# Fitting a nanobody to pyridoxamine 5'-phosphate oxidase

A surface that mixes hydrophobic side chains, exposed backbone and charges of both signs poses a chemical problem: a binder must cover the greasy parts while compensating any polar group it pulls away from water. The site considered here, on pyridoxamine 5'-phosphate oxidase from Geodermatophilaceae, is such a surface.

Target sequence: MPTTDPDRRHEALVREDCLRLLATTAIGRLAYTQAALPVVRPVSFSLDGDEVLIPATPGSPLLGAVRGSVVAFEADAYDAIARTGWTVTVIGPSRVLGGLPRPDLCLIAVHQGLVRGWRTCAPPLG

The binder is a 124-residue nanobody (VHH), with recognition loops called CDR1, CDR2 and CDR3.

Starting sequence: QVQLVESGGSLVQPGGSLRLSCAASGRTISNFNMGWFRQAPGKEREFVAAIRFVDDETNYADSAKGRFTLSRDNTKNTVYLQMNSLKPDDTAVYYCAAQYKFWTDLGPEYFDYWGQGTQVTVSS

Co-folded model of the target and the binder:
């Protein structure tokens, strides 16, 4: 989300609006620490209850890095013509779920602890 | 939590039509792939139709293809199954189901939420 656009204003979103906006998109970014380095990775996701669910491959180093850690998840949408959009960030502890019907898949569950969002708007007429 | 409530099941004559509805609450269905399954007495629950969240791509069982049409209205948080040219073999309890959007398999074990079902009876 271009929160740095000098021609645009940002309005904070309430949690309910943030979660509603997250439901309209399929791809986000997971931010976490791996080997003492910050990592940002595009991910598919779904919402379920108070969690963000992210599919992952069993045996991936991602799983060890996020298990039991506080991570950040972000999704956004941006209209490049209007230069408006939104971003939502979820910060919370993560856990790894197994036992899925597909043995080639695990889920990362990020608790929706802190949910912050911003809408980028056109400047007021003035 | 998604709660799914089917409606529209009834008794119809062979060759008749019905439209089933599945109203969702608790969550928006735009976050799920949606499907319909059915179970006749003494038989296993079987796939009927599914619609994908992203592109509204539809998949139909061979027994439904050409006769049933699945559609979605995200503004009403509802999916519909239009059933035409009904046959006695279509008699079953019809279940609405929701699948997280990252699943691609259509087996019933890949559907995460289920409705209570609505009875469709096609009398001979």
């Amino acid at each position: 989300m271009p929160t740095t656009d000098p021609d645009r204003r940002h309005e904070a979103l309430v949690r309910e609006d943030c979660l509603r906006l997250l439901a309209t998109t399929a791809i986000g970014r997971l931010a976490y620490t791996q080997a003492a380095l910050p990592v940002v990775r595009p991910v598919s996701f779904s919402l379920d209850g108070d969690e963000v669910l992210i599919p992952a491959t069993p045996g991936s180093p991602l799983l060890g890095a996020v298990r039991g850690s506080v991570v950040a998840f972000e999704a956004d949408a941006y209209d490049a013509i209007a230069r408006t959009g939104w971003t939502v960030t979820v910060i919370g502890p993560s856990r790894v779920l197994g036992g899925l019907p597909r043995p080639d898949l695990c889920l990362i569950a990020v608790h929706q602890g802190l949910v912050r969002g911003w809408r980028t708007c056109a400047p007021p007429l003035g | 939590q998604v709660q799914l409530v089917e409606s529209g099941g009834s008794l119809v004559q062979p060759g008749g039509s019905l439209r089933l509805s599945c109203a969702a609450s608790g969550r928006t269905i735009s976050n799920f792939n949606m499907g319909w399954f059915r179970q006749a007495p003494g038989k296993e629950r079987e796939f009927v139709a599914a619609i994908r969240f992203v592109d509204d791509e539809t998949n139909y069982a061979d027994s439904a293809k050409g006769r049933f049409t699945l559609s979605r209205d995200n503004t009403k948080n509802t999916v519909y199954l239009q059933m035409n040219s009904l046959k006695p073999d279509d008699t079953a309890v019809y279940y609405c189901a929701a699948q997280y959007k990252f699943w691609t398999d259509l087996g019933p074990e890949y559907f995460d939420y289920w409705g209570q079902g609505t009875q469709v009876t096609v009398s001979s």

All structures and binding effects described here come from computational prediction, not laboratory measurement. Numbering runs sequentially along each chain and follows no antibody scheme.

Initially, the binder's CDR3 residues Y100 to W103 lie across the target's strands and neighboring loops, with Y110 and Y113 alongside. The binder's R27 reaches target L47 and D48, and its F53 rests on target T25 and A26. Each mutant is made from, and compared with, the best design so far, called the incumbent.

## 1. F102Y

The predicted change in binding for F102Y is a decrease. In the incumbent, this CDR3 phenylalanine sits among target F45, S46, P55 and L107, a mostly nonpolar patch. Tyrosine adds a hydroxyl that may be costly to bury there, although the mutant cannot be placed reliably enough to check. F102 stays.

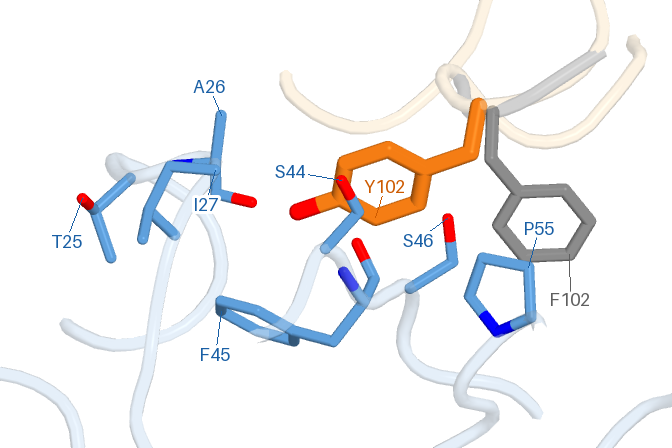
F102Y laid onto the earlier design's pose near target F45, S46 and P55, with the old side chain gray, the new one orange and target residues blue. In every panel, a dashed line is a polar contact in that particular model; the text goes by what most predictions agree on, which may be fewer bonds.

## 2. F32Y

For F32Y, the computed verdict on binding is favorable. The CDR1 phenylalanine has no consistent target contact, whereas tyrosine hydrogen-bonds to target D48. The binder's neighboring N31 also settles against target L47. This is the same chemical change as at binder position 102, but here the hydroxyl finds a carboxylate partner, which plausibly explains the gain. The mutant becomes the incumbent.

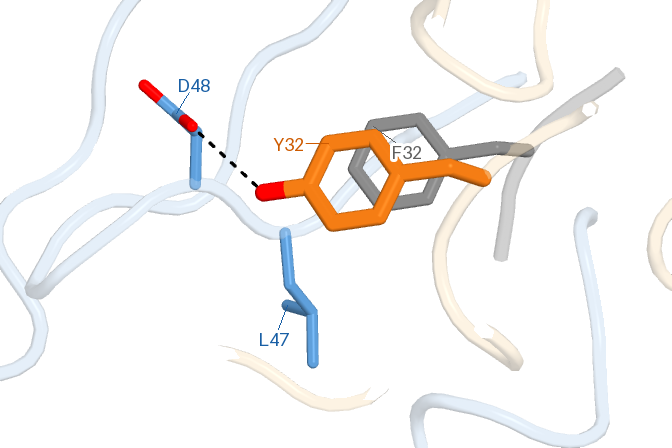
F32Y beside target L47 and D48.

## 3. N31Y

With N31Y in the binder, predicted binding holds about steady. The larger CDR1 side chain keeps the contact with target L47 and extends to A23, while binder K101 gains a hydrogen bond to that alanine's backbone. Extra contacts evidently need not bring a net benefit, and the incumbent keeps N31.

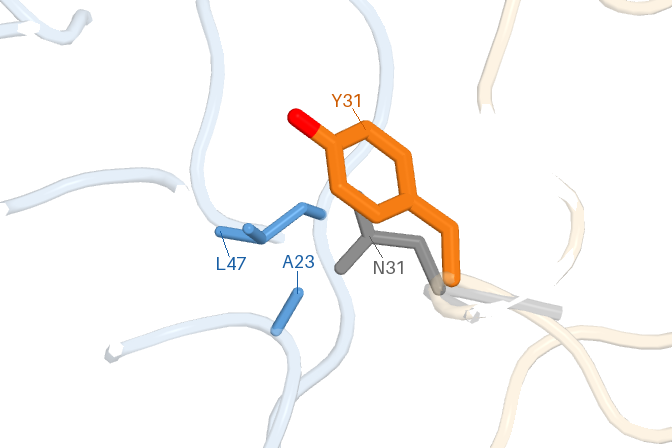
N31Y beside target A23 and L47.

## 4. Y100R

The modelled effect of Y100R on binding is strongly negative. This CDR3 tyrosine lies against target S46, D48 and L53 and hydrogen-bonds to D48. Arginine might seem a natural partner for aspartate, yet no dependable bound arrangement emerges. Perhaps its long, charged side chain is hard to accommodate beside the target's leucine. Y100 is retained.

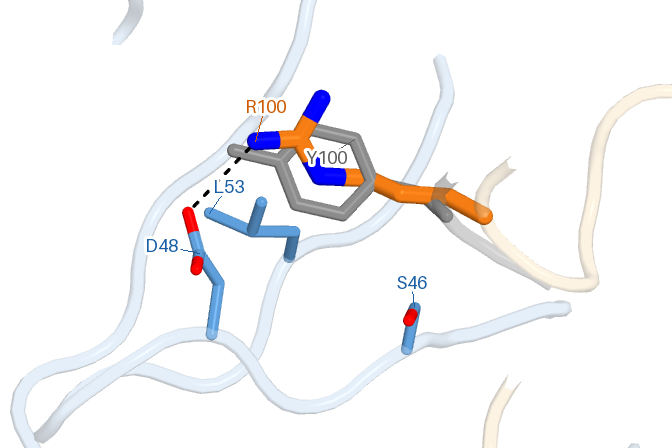
Y100R with target S46, D48 and L53.

## 5. Y100M

Y100M is predicted to make a worse binder. Methionine offers nonpolar surface for target L53, but has neither the tyrosine's flat ring nor a hydrogen-bond donor for target D48. Either loss could matter, and the mutant's placement is too uncertain to separate them. The incumbent stands.

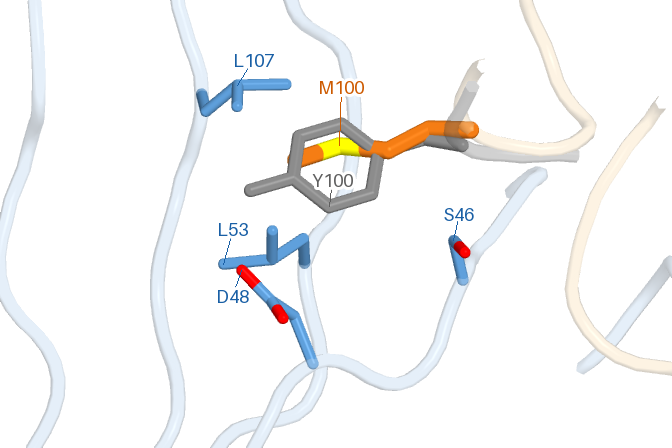
Y100M with target S46, D48, L53 and L107.

## 6. K101R

For K101R, the model reports essentially unaltered binding. The CDR3 lysine hydrogen-bonds to the backbone of target L22 and T25 and touches A26, F45 and S46. Arginine extends the hydrogen bonding to target A23, F45 and S46, and binder E109 gains a backbone hydrogen bond to target R102. However, binder Y100 and Y113 lose their hydrogen bonds to target D48. The gains and losses may cancel, and K101 stays.

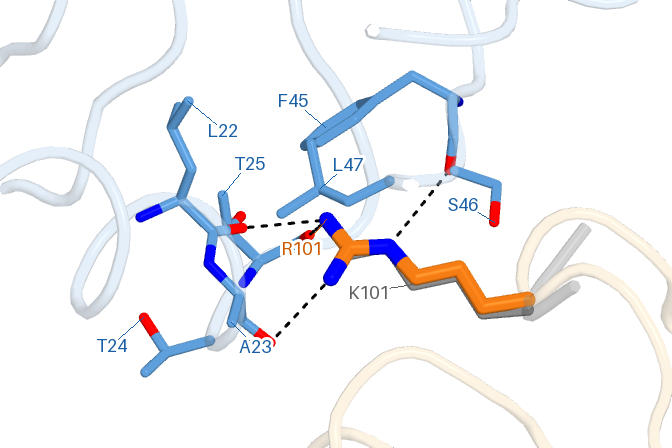
K101R among target L22, A23, T25, F45 and S46.

## 7. Y32L, D55G and F102W

The computed change in binding for Y32L, D55G and F102W together is a large decrease. Leucine removes the CDR1 hydroxyl that bonds to target D48, and tryptophan brings a bulkier ring to the patch around target F45 and P55. Binder D55, in CDR2, has no persistent contact to lose. With simultaneous mutations and no trustworthy complex, the damage cannot be assigned to any one of them. None is carried forward from this mutant.

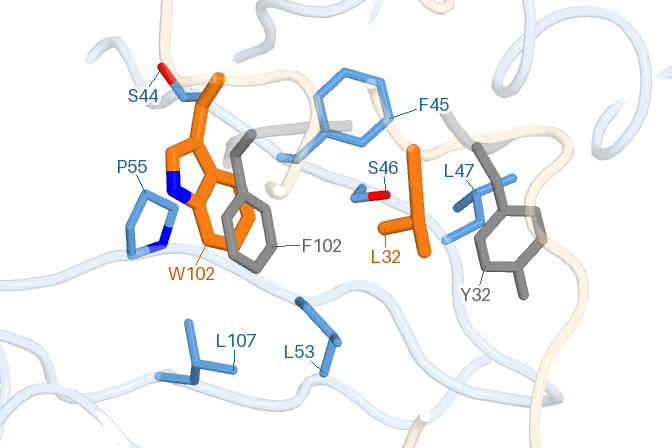
F102W and Y32L with target F45, S46, L47, L53, P55 and L107.

## 8. S30R

Looking at S30R, the predicted binding verdict is favorable. The CDR1 serine only grazes target A23, while arginine lies against it. This also brings a positive charge near target R20, which would ordinarily be repulsive. Better packing against the helix may outweigh that cost, particularly if water screens the charges. R30 joins the incumbent.

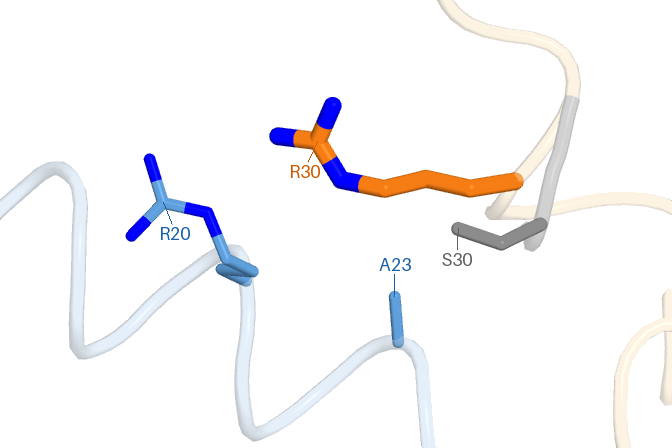
S30R near target R20 and A23.

## 9. Y100Q

With Y100Q, modelled binding is roughly steady. Glutamine preserves the tyrosine's contacts with target S46, D48 and L53, and hydrogen-bonds to S46 as well as D48. Its neutral amide seems an adequate substitute here.

Elsewhere, binder K101 bonds to the backbone of target A23, binder D105 forms a salt bridge with target R102, and binder E109 meets target P101. Against this, binder R27 loses its salt bridge to target D48, and binder W103 leaves target R102. The incumbent keeps Y100.

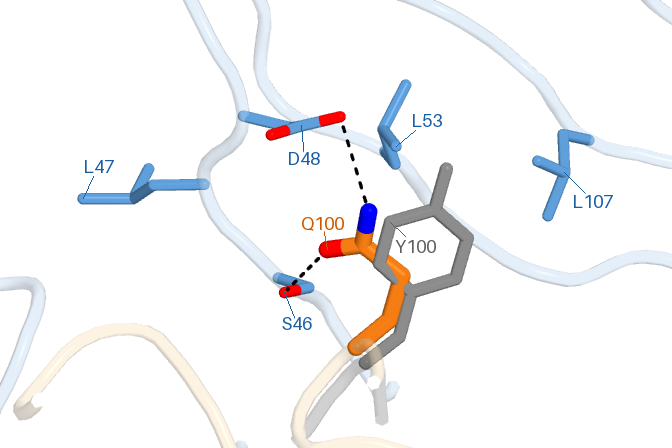
Y100Q with target S46, D48 and L53.

## 10. K101T

The expected effect of K101T on binding is about neutral. Threonine gives up the lysine's long reach to the backbone of target L22 and T25, and hydrogen-bonds to target S46 and the F45 backbone. Binder F102 adds contact with target S44 and a backbone hydrogen bond to S46. A positive charge thus appears dispensable here when other hydrogen bonds are available. K101 remains.

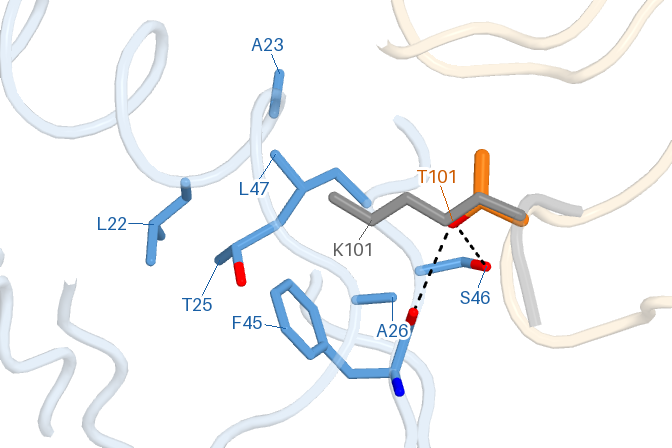
K101T among target L22, T25, F45 and S46.

## 11. T28S

T28S yields a better binder in the prediction. Neither threonine nor serine at this CDR1 position makes lasting contact with the target, and the only other change is that binder K101 stops resting against target F45. The contacts do not explain the improvement. S28 is carried forward.

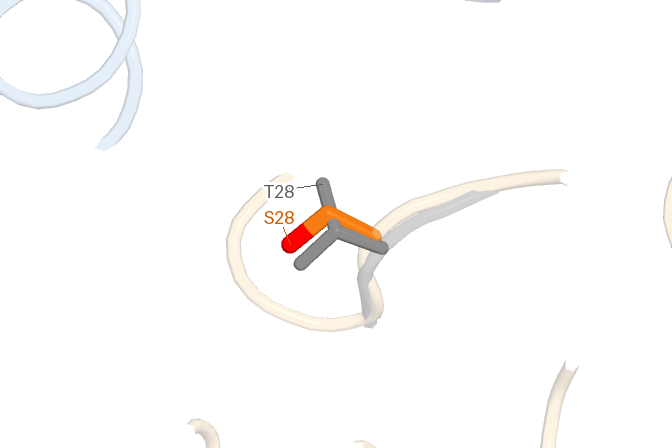
T28S, with no target residue close enough to be drawn.

## 12. Y100Q with S28 present

For Y100Q on this incumbent, the model reports impaired binding. The tyrosine now touches target S46, D48 and L53 without a hydrogen bond. Glutamine keeps those contacts and bonds to S46 and D48, and binder D105 again pairs with target R102. Meanwhile, binder R27 loses its salt bridge to target D48, and binder R30 parts from target R20, shedding both packing and a nearby like charge.

The lost contacts may outweigh the new bonds, and the same mutation evidently can fare differently in nearly identical backgrounds. The incumbent is unchanged.

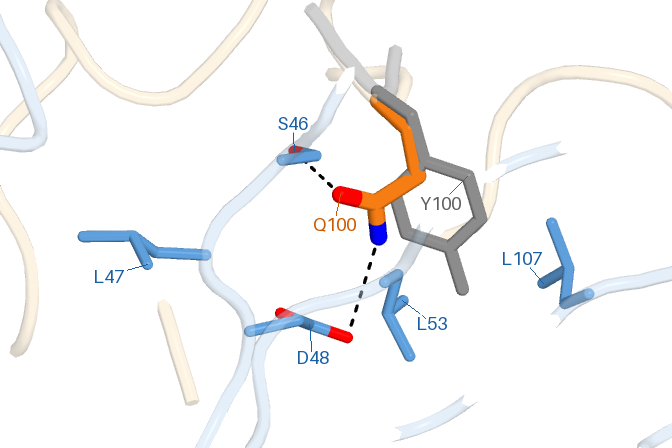
Y100Q near target S46, D48, L53 and L107.

## 13. D55G, Y100Q and L106W

The predicted change in binding for D55G, Y100Q and L106W together is an increase. Q100 again adds hydrogen bonds to target S46 and D48 while keeping the tyrosine's packing partners. Binder positions 55 in CDR2 and 106 in CDR3 make no regular target contact before or after. Binder Y32 now nestles against target D48 and binder K101 regains target F45, while binder R30 and F53 lose packing with target R20 and T24, respectively.

This time the binder's R27 salt bridge survives. G55 or W106 might alter the loops in a way that suits glutamine, but no single mutation can take the credit. All three enter the incumbent.

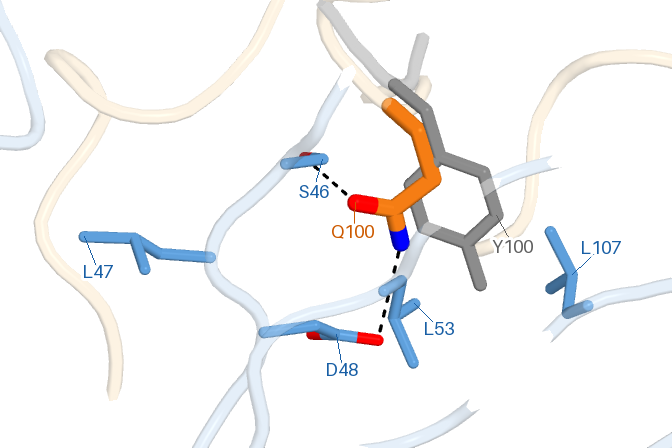
Y100Q alongside target S46, L47, D48 and L53.

## 14. R27K

For R27K, the computed binding verdict is unfavorable. Both side chains at this CDR1 position form a salt bridge with target D48, but only arginine also touches target G49. Charge alone therefore seems insufficient, and the broad, flat guanidinium group may fit this spot better than lysine's compact tip. R27 is kept.

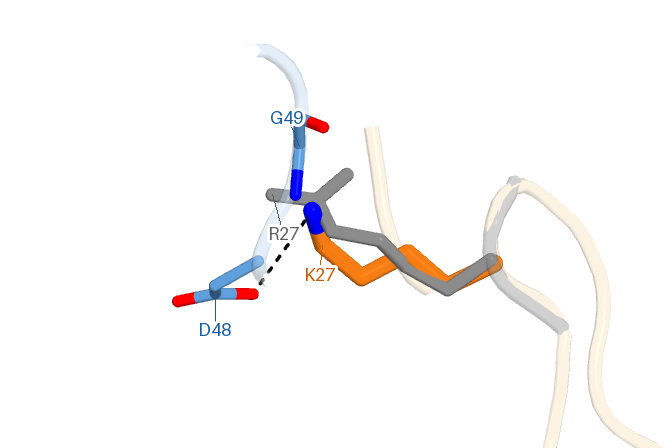
R27K beside target D48 and G49.

## 15. Y113F

With Y113F in the binder, predicted binding worsens. This CDR3 tyrosine both touches and hydrogen-bonds to target D48, whereas phenylalanine holds no stable contact. Binder Y32 also loses its packing with that aspartate, and binder Q100 loses both packing and its hydrogen bond there.

New contacts from binder F53 to target A23 and T24, and from binder E109 to target R102, do not compensate. The hydroxyl probably helps organize the whole cluster around the aspartate. Y113 stays.

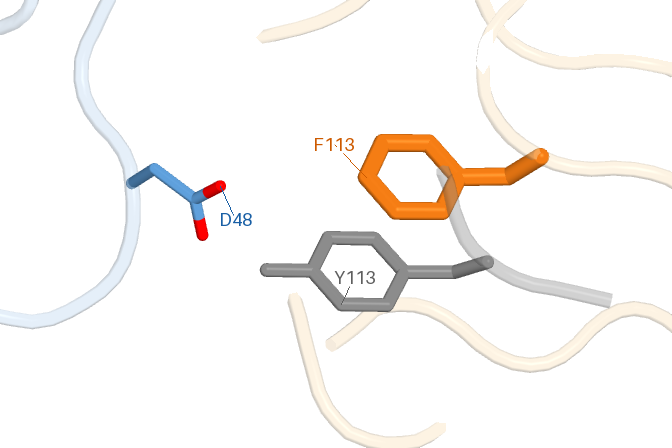
Y113F beside target D48.

## 16. R30H, F102G and Y110G

The modelled effect of R30H, F102G and Y110G on binding is strongly negative. Histidine replaces the arginine lying against target A23. The glycines strip away CDR3 rings, one covering target F45, S46, L53, P55 and L107, the other P101 and R102. Lost packing and a floppier loop are likely causes, but the model finds no convincing complex and the mutations are not separated. The incumbent stands.

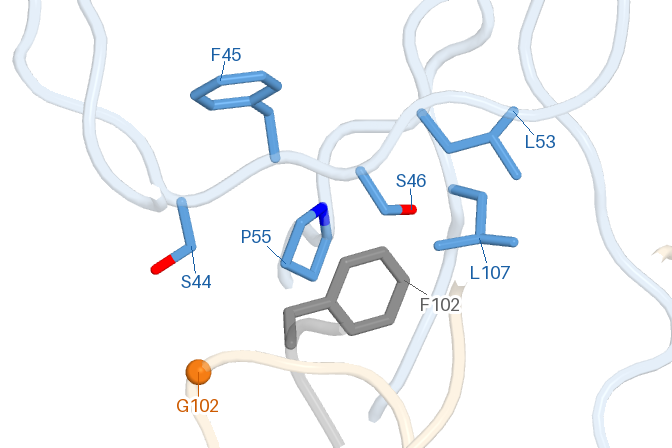
F102G among target F45, S46, L53, P55 and L107.

## 17. Y32I

Y32I is predicted to make a far worse binder. The CDR1 tyrosine leans on target D48 and hydrogen-bonds to it. Isoleucine is shorter, branched and nonpolar, so it presumably cannot serve that carboxylate, though the mutant's bound position is unresolved. Y32 is retained.

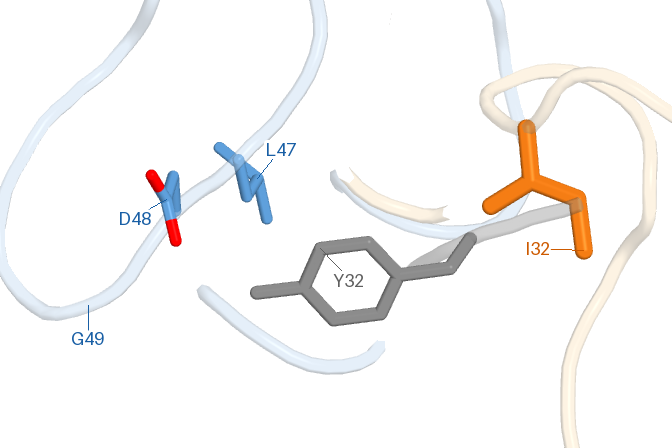
Y32I near target L47, D48 and G49.

## What this target wants from a binder

The best design overall is mutant 13, which carries T28S, S30R, F32Y, D55G, Y100Q and L106W. It is predicted to be far better than the starting nanobody, and its interface is modelled with confidence.

Final sequence: QVQLVESGGSLVQPGGSLRLSCAASGRSIRNYNMGWFRQAPGKEREFVAAIRFVGDETNYADSAKGRFTLSRDNTKNTVYLQMNSLKPDDTAVYYCAAQQKFWTDWGPEYFDYWGQGTQVTVSS

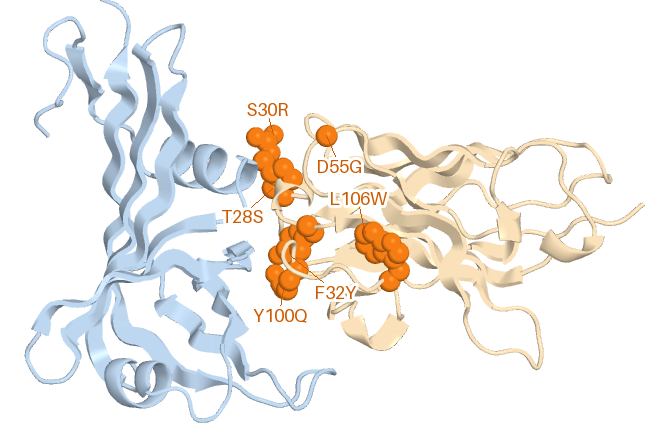
The whole final complex, with the target pale blue, the binder pale orange and side chains that differ from the start as orange spheres.

The predictions favor surrounding target D48 with well-placed hydrogen-bond donors: arginine at binder position 27 and tyrosines at 32 and 113. Even the conservative alternatives, lysine at 27 or phenylalanine at 32 or 113, fare worse. Binder position 100 suits a neutral side chain with a polar end, either tyrosine or glutamine, although glutamine comes out ahead only alongside G55 and W106. Methionine and especially arginine are disfavored there.

For the nonpolar patch around target F45, P55 and L107, the predictions favor keeping phenylalanine at binder position 102. Tyrosine is worse, while tryptophan and glycine appear only in combinations that fare very poorly. Binder W103 and Y110 cover the target loop around P101 and R102, but neither is tested alone. Binder position 101 accepts lysine, arginine or threonine, each bonding to target backbone. Arginine is preferred to serine at binder position 30 despite a nearby like charge, and serine to threonine at 28 for reasons the contacts leave open.

Above all, the predictions argue against an aliphatic replacement for binder Y32, an arginine at binder position 100, and stripping aromatic rings from the CDR3 interface in combination. They also give little reason to add contacts at the edge of the site at the expense of those around target D48.